Substitutions in a nanobody modelled against RelE

The target was the addiction module toxin RelE from the Parcubacteria group.

Target sequence: MRVLYSSRFLQSFGKLPVKIQDEFRRREDIFRRNPFDPILKTHKLKDRSDWAFLVTYEIRVIFIFRKDLFRFLDIGDHSIYRNK

Starting nanobody, numbered sequentially along the chain: QVQLVESGGGLVQAGGSLRLSCAASGITEKYAFWGWYRQAPGKERELVAGIITEKKGQYYADSVKGRFTISRDNAKNTVYLQMNSLKPEDTAVYYCAAFGIGPGGKTYWGQGTQVTVSS

In silico complex, binder last:
């Protein structure tokens, strides 16, 4: 598995509290082992080509993928869905 | 082991300028993001400026756009924050951070440098 991080993702990640940044790292370890692990609640977004997984109850990552190449597009609360 | 060392803080009059430096050591991987953060007393730490490459991925908080410039010198493994037209509300401890993203990635923080802007 190869993961790429968009500039938008990196910017949003930098704004998150350290506690949430640390939780993302734990969730990414799970994601790298199995993107569809039940704890992640991974799902395709309705009427969109991107997917989401949960970091916390309030914070998710949106991403796209093809084969084993994943691109993390953004991280944050529900407002990130409005960015396309 | 990654170490980040900030320098260039101090006392300056409103309207003045300062240049902060963040020198990194022990780095063998390329960081995905470097940031300057600040924390004023009683407030939360906020991202002020960020940079991904020497030419791309600059981010600025609205409160500093047009006044602050972040830059990176890969040969010196150093990130700079040029702060112009300083205001009393810019008074804070400024922290450098580097984000190692991916397996085994960590966020590295400097110890901070005080910037005080007098009216």
């Amino acid at each position: 598995m190869r993961v790429l991080y968009s500039s938008r993702f990196l910017q949003s990640f930098g704004k998150l509290p350290v506690k949430i940044q640390d939780e993302f790292r734990r969730r990414e370890d799970i994601f790298r082992r199995n993107p569809f692990d039940p704890i992640l609640k991974t799902h395709k977004l309705k009427d969109r080509s991107d997917w989401a997984f949960l970091v916390t109850y309030e914070i998710r990552v949106i991403f796209i993928f093809r084969k084993d190449l994943f691109r993390f597009l953004d991280i944050g609360d529900h407002s990130i869905y409005r960015n396309k | 082991q990654v170490q980040l060392v900030e320098s260039g803080g101090g006392l300056v009059q409103a309207g003045g300028s300062l240049r902060l430096s963040c020198a990194a050591s022990g780095i063998t991987e390329k960081y995905a993001f470097w940031g300057w953060y600040r924390q004023a007393p009683g407030k939360e730490r906020e991202l002020v400026a960020g940079i991904i490459t020497e030419k791309k991925g600059q981010y600025y908080a609205d409160s500093v756009k047009g006044r602050f410039t972040i830059s990176r010198d890969n040969a010196k493994n150093t990130v700079y924050l040029q702060m112009n037209s300083l205001k009393p509300e810019d008074t804070a401890v400024y922290y450098c951070a580097a984000f190692g993203i991916g397996p085994g990635g960590k966020t590295y923080w400097g110890q901070g440098t005080q910037v005080t802007v007098s009216s």

All structures were predicted, and computation rather than measurement decided whether a substitution strengthened binding, weakened it or left it unchanged.

The first mutant, T107E in CDR3, scored far below the starting design, which served as the parent. Threonine had hydrogen-bonded to target R25, whereas the mutant could not be placed reliably on RelE. Glutamate might have paired with that arginine, but perhaps was too long for the site or was repelled by the target's nearby D22.

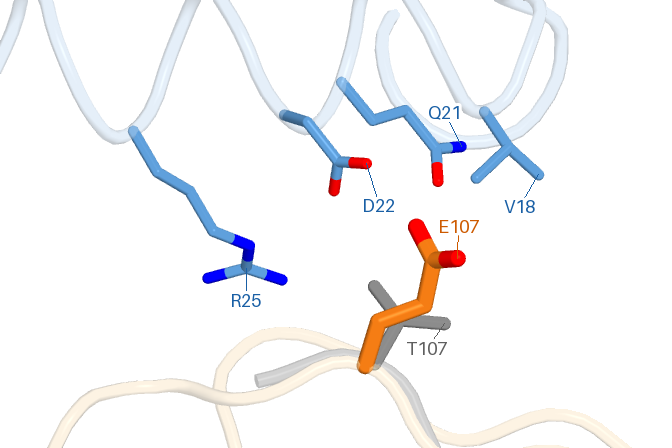
T107E overlaid on the parent's pose near target Q21, D22 and R25, with the old side chain gray, the new one orange and target residues blue. Each close-up shows one of several predicted models, with close polar atoms joined by dashes; the description keeps to bonds found in a majority of the models.

T107G also scored far below the parent and left the binding mode uncertain. Glycine removed the hydroxyl available to target R25 and may also have made the end of CDR3 too flexible.

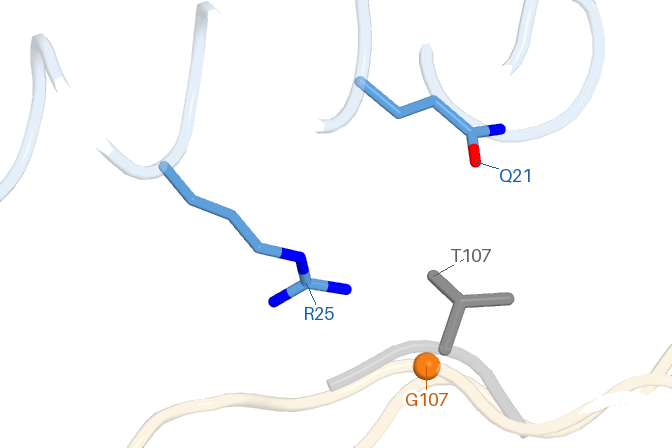
T107G overlaid on the parent's pose near target Q21 and R25.

With F99R, in CDR3, the score fell far below the parent's. The original ring had rested against target F13, and no dependable complex emerged without it. A charged arginine was probably a poor partner for this aromatic surface.

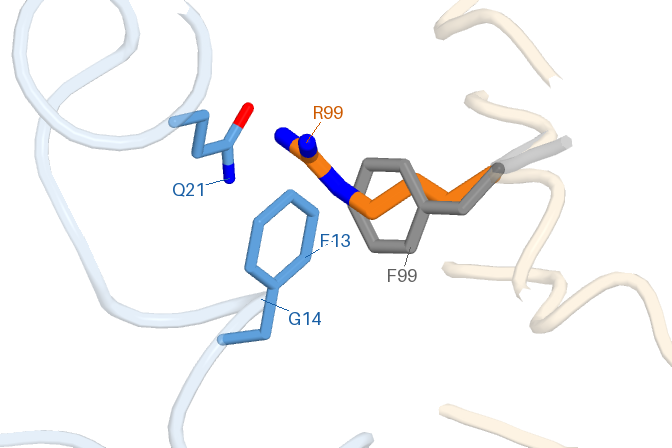
F99R overlaid on the parent's pose near target F13, G14 and Q21.

F99S+G102A likewise scored far below the parent, with no well-defined complex. Serine was too small to replace the ring against target F13, while alanine added a methyl where glycine had only grazed target Y5, E28 and R32. Loss of the ring would explain both mutants at position 99, although G102A may have contributed here.

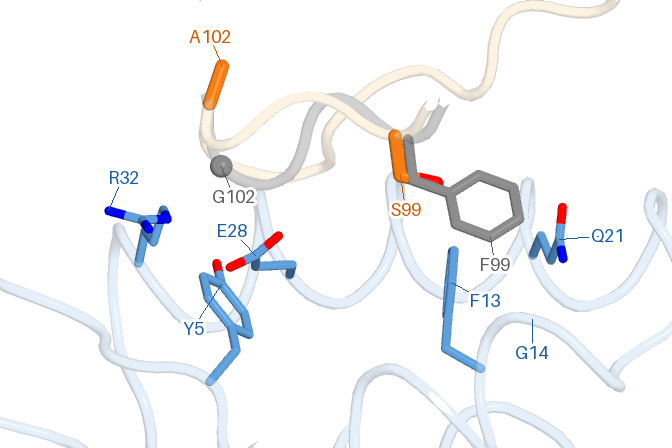
F99S+G102A overlaid on the parent's pose near target Y5, F13, E28 and R32.

I52Y+P103K scored about level with the parent and was not kept. The nanobody shifted, and the tyrosine in CDR2 lay against target L10 and Q11, where isoleucine had covered S7 and L10. In CDR3, proline's packing on target R32 gave way to a faint contact from lysine, which shares arginine's charge. Both substitutions may have been neutral, or they may have cancelled.

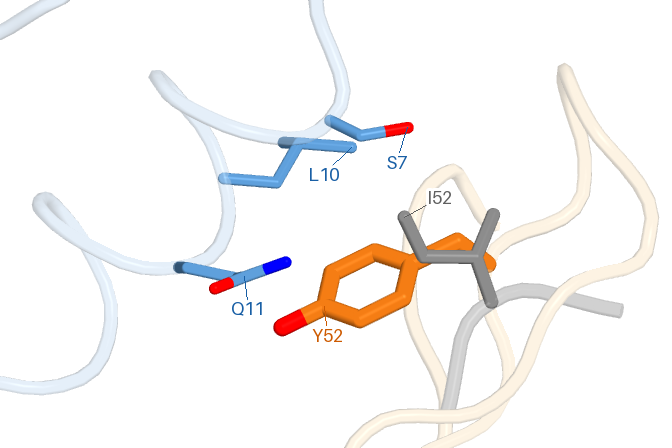
I52Y beside target S7, L10 and Q11.

T107S left the score essentially unchanged, and the parent was retained. Serine preserved the hydrogen bond to target R25 and added one to Q21. Set beside glutamate and glycine, it suggested that a small hydroxyl side chain suited this position and that threonine's methyl was dispensable.

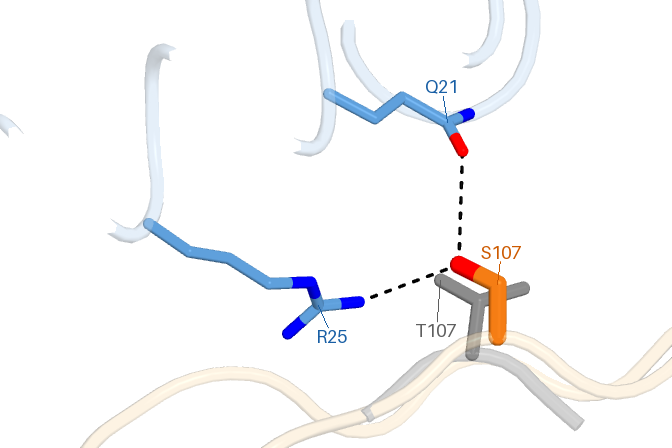
T107S beside target Q21 and R25.

G105L, in CDR3, scored above the parent and replaced it. Glycine had offered a backbone hydrogen bond to target R25. Leucine kept this bond and also packed against target Y5, F9 and F13, so burial of an aromatic patch was the likely benefit. The nanobody moved, and its framework Y37 gained a hydrogen bond to target Q21. The cost was the packing of binder I52 on L10 and of binder I101 on Y5, along with the backbone bond from binder G100 to R25.

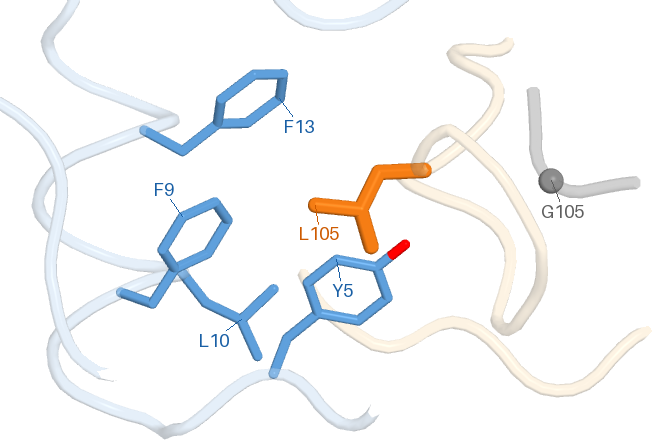
G105L near target Y5, F9, L10 and F13, with the old binder overlaid on the new pose.

Adding Q58T in CDR2 lifted the score above the parent's, and this mutant was carried forward. Glutamine had only brushed target Q11 and threonine made no lasting contact, so the effect was presumably indirect. Binder Y59 now packed on target Q11, binder I101 returned to Y5, and the backbone of binder L105 bonded to E28. Losses included the bond from binder T107 to target R25, which therefore seemed dispensable in this setting.

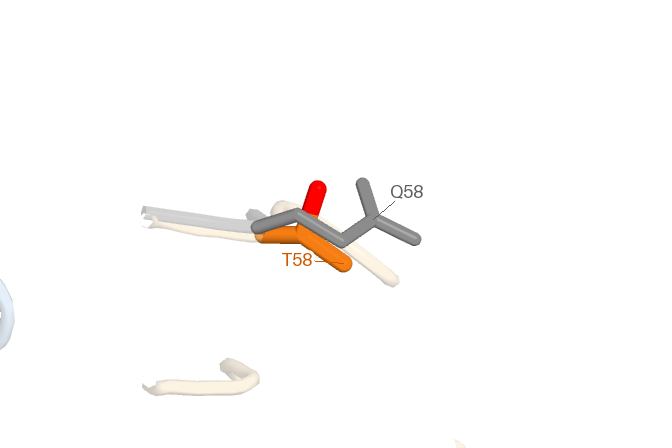
Q58T, with no target residue close enough to be drawn.

I52W+G102N scored below the parent. Isoleucine had packed on target S7, whereas tryptophan lay against L10 and Q11 and hydrogen-bonded to the L10 backbone. Asparagine lost glycine's light contact with target R32. Binder E44 gained a salt bridge to target K19, but binder Y59 came away from Q11. The new bonds brought no net benefit, and neither substitution could be blamed individually.

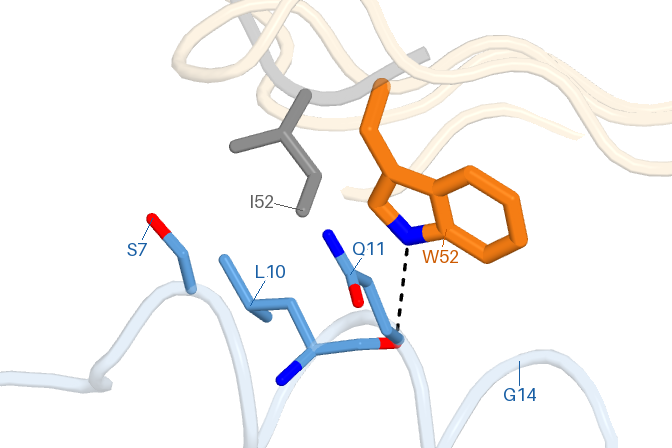
I52W beside target S7, L10, Q11 and G14.

The CDR1 mutant E29S scored far below the parent. Neither side chain held a contact with RelE, and although binder I101 lost its packing on target Y5, the contacts did not account for so large a drop.

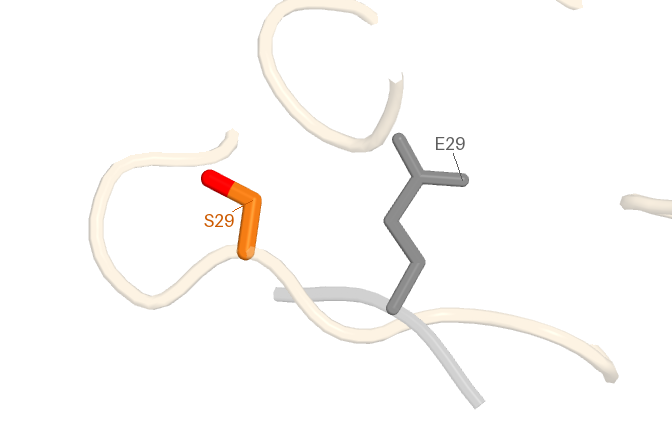
E29S, with the old binder overlaid on the new pose and no target residue close enough to be drawn.

A score below the parent's followed P103Q. Proline had skimmed target R32, and glutamine extended this loose contact to M1, R2 and V3 without settling on any of them. Some contacts formed elsewhere, including binder T107 with target R25, but binder Y59 left Q11 and binder I101 left Y5. Those losses may have outweighed the gains.

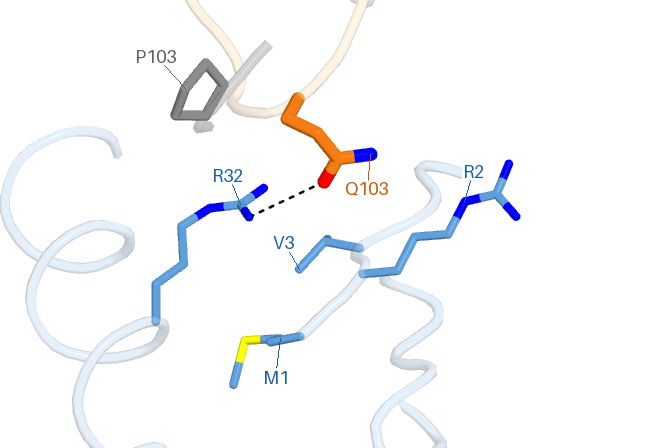
P103Q near target M1, R2, V3 and R32.

K55D+K106R scored above the parent and took its place. In CDR2, lysine had made only glancing contact with target S7, whereas aspartate hydrogen-bonded to it, as suits a short carboxylate facing a hydroxyl. Position 106 in CDR3 made no stable contact as either lysine or arginine. The new bond was a plausible explanation, but the two substitutions were not tested separately.

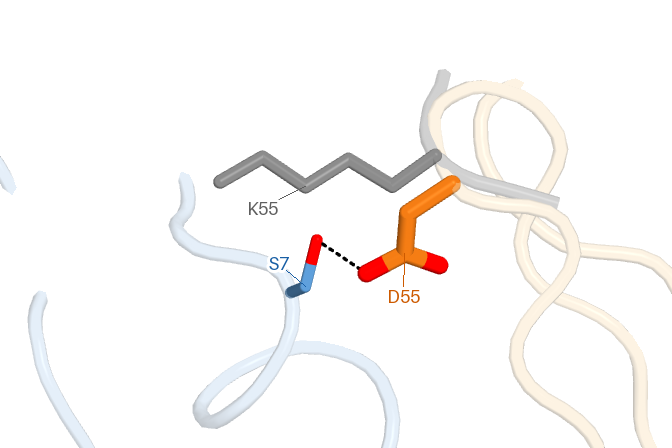
K55D beside target S7.

I101N put the score below the parent's. Isoleucine had packed on the ring of target Y5, which the polar asparagine scarcely reached. Binder L105 also lost its packing on target F24 and its backbone bonds to Y5 and E28, while the backbone of binder G104 bonded to R25 and E28. The nonpolar side chain at 101 thus appeared to help seat the whole CDR3 tip.

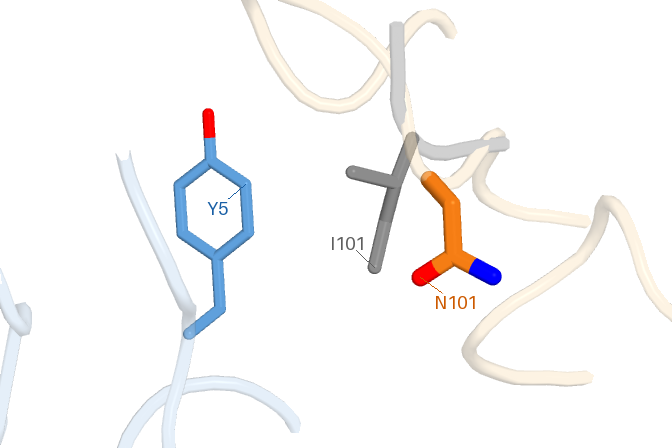
I101N beside target Y5.

G57S, in CDR2, also scored below the parent. Neither residue engaged RelE, yet binder I101 and the L105 backbone lost their hold on target Y5, and framework R45 left target V18. Glycine may have allowed a loop conformation less accessible to serine.

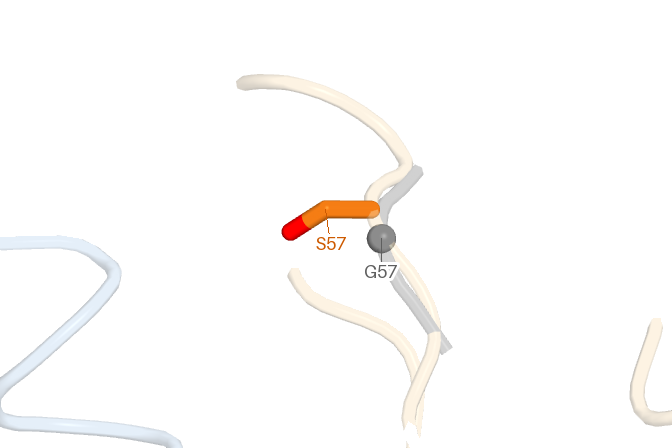
G57S, with no target residue close enough to be drawn.

I52V+P103G roughly matched the parent's score and was not adopted. Valine packed on target L10 and Q11 as well as on isoleucine's partner S7, and glycine, like proline, stayed at the fringe of R32. Binder F33 gained packing on target L10 and Q11 while binder Y59 lost Q11, so the contacts seemed mainly to have been redistributed.

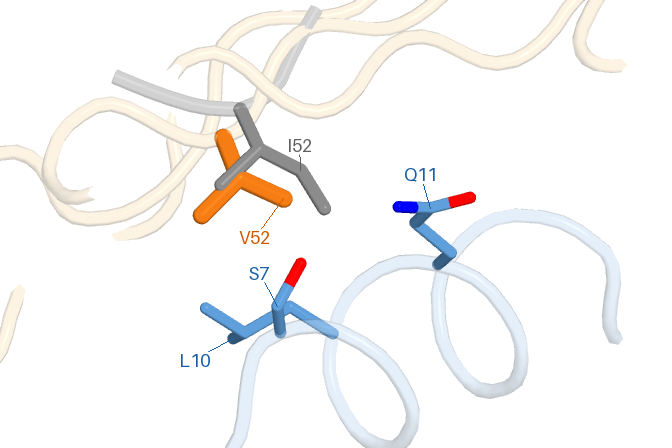
I52V beside target S7, L10 and Q11.

A32L, in CDR1, came in below the parent. Leucine turned alanine's marginal contact with target L10 into hydrophobic packing. However, binder I101 left target Y5, and binder L105 lost both its backbone bond to Y5 and its packing on F24. The added bulk may have displaced CDR3 from more valuable contacts.

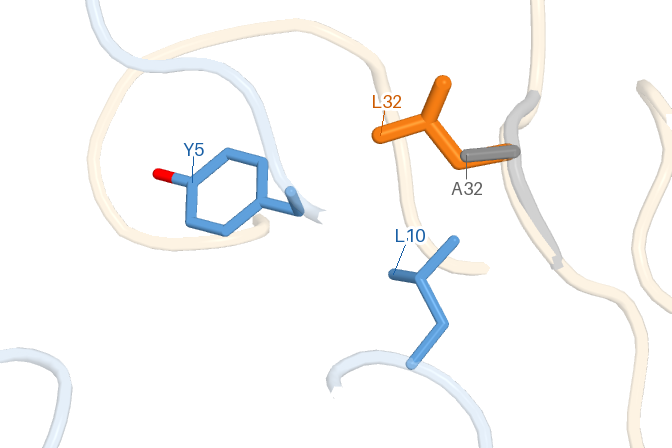
A32L near target Y5 and L10.

On its own, I52V scored below the parent. Valine kept target S7 and added L10, but binder Y37 lost its bond to Q21, binder R45 left V18 and binder I101 left Y5. Since I52V+P103G had held level against the same parent, glycine at 103 seemed to have offset the cost of valine, perhaps by letting CDR3 adjust.

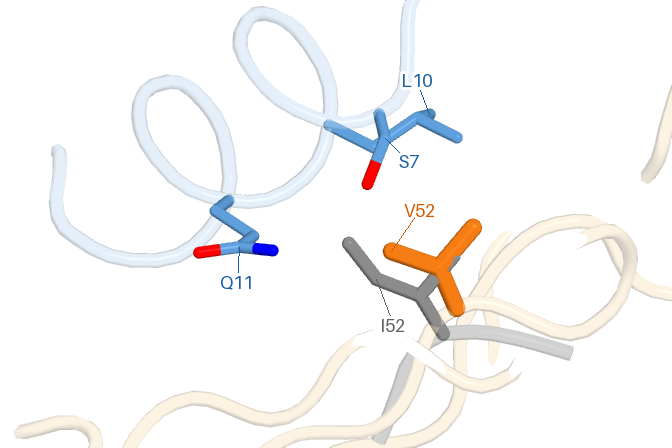
The single substitution I52V beside target S7, L10 and Q11.

T28I made no appreciable difference to the score and was set aside. This CDR1 position had no persistent contact with RelE as either residue, consistent with its tolerating a nonpolar side chain.

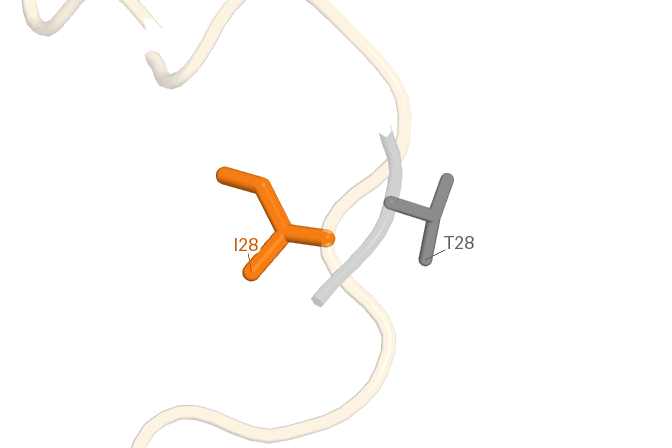
T28I, with no target residue close enough to be drawn.

L105H scored far below the parent. Leucine had packed on target Y5, F13 and F24, with backbone bonds to Y5 and E28. Histidine made only a backbone bond to target R25, as the original glycine had. Its flat, polar ring probably fitted the aromatic patch poorly, and new contacts from binder F33, I52 and G100 did not compensate.

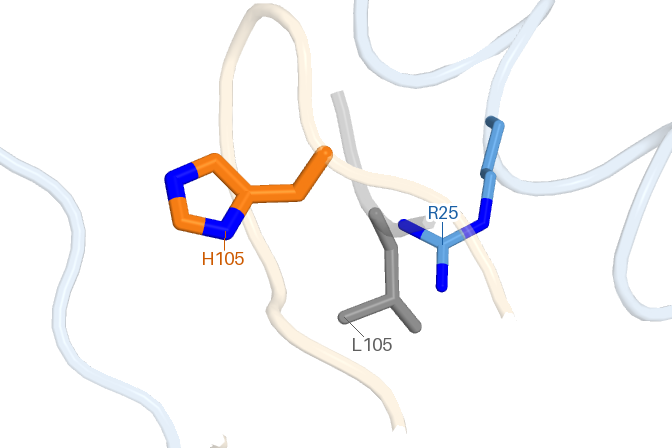
L105H near target R25, with the old binder overlaid on the new pose.

The best design overall carried K55D+Q58T+G105L+K106R. It scored far above the starting nanobody, and its interface was predicted with confidence.

Final sequence: QVQLVESGGGLVQAGGSLRLSCAASGITEKYAFWGWYRQAPGKERELVAGIITEDKGTYYADSVKGRFTISRDNAKNTVYLQMNSLKPEDTAVYYCAAFGIGPGLRTYWGQGTQVTVSS

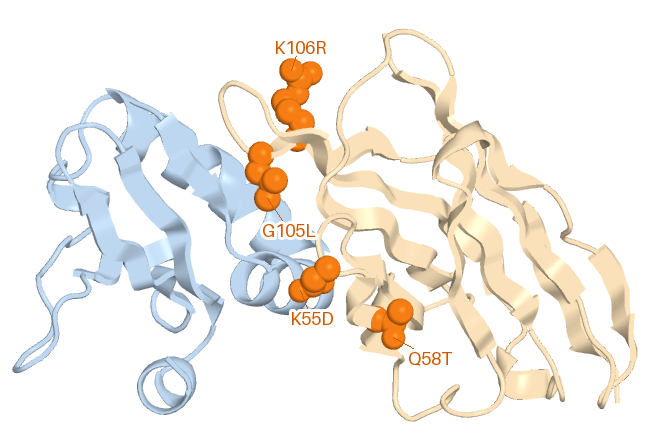
The final complex, with the target pale blue, the binder pale orange and side chains that differ from the start as orange spheres.

Overall, the predictions favored a binder that covered RelE's aromatic patch with nonpolar CDR3 side chains: phenylalanine at 99 against target F13 and G14, isoleucine at 101 against the strand residue Y5, and leucine at 105 against Y5, F13 and F24, with its backbone bonded to Y5 and E28. CDR2 met the target's helical surface through isoleucine at 52 and aspartate at 55, both on S7, and tyrosine at 59 on Q11 and K15. The framework completed the modelled interface, with Y37 bonded to target Q21 and the G14 backbone, L47 against G14 and K15, and R45 and W109 against V18.

The predictions also favored a small hydroxyl side chain at binder position 107, threonine at 58, and keeping binder E29 and G57, although the last three made no steady contact. They argued against polar or charged residues at binder positions 99, 101 and 105, glutamine at 103 and added bulk at 32. Extra contacts at the periphery generally brought no predicted benefit when they came at the expense of CDR3's hold on target Y5.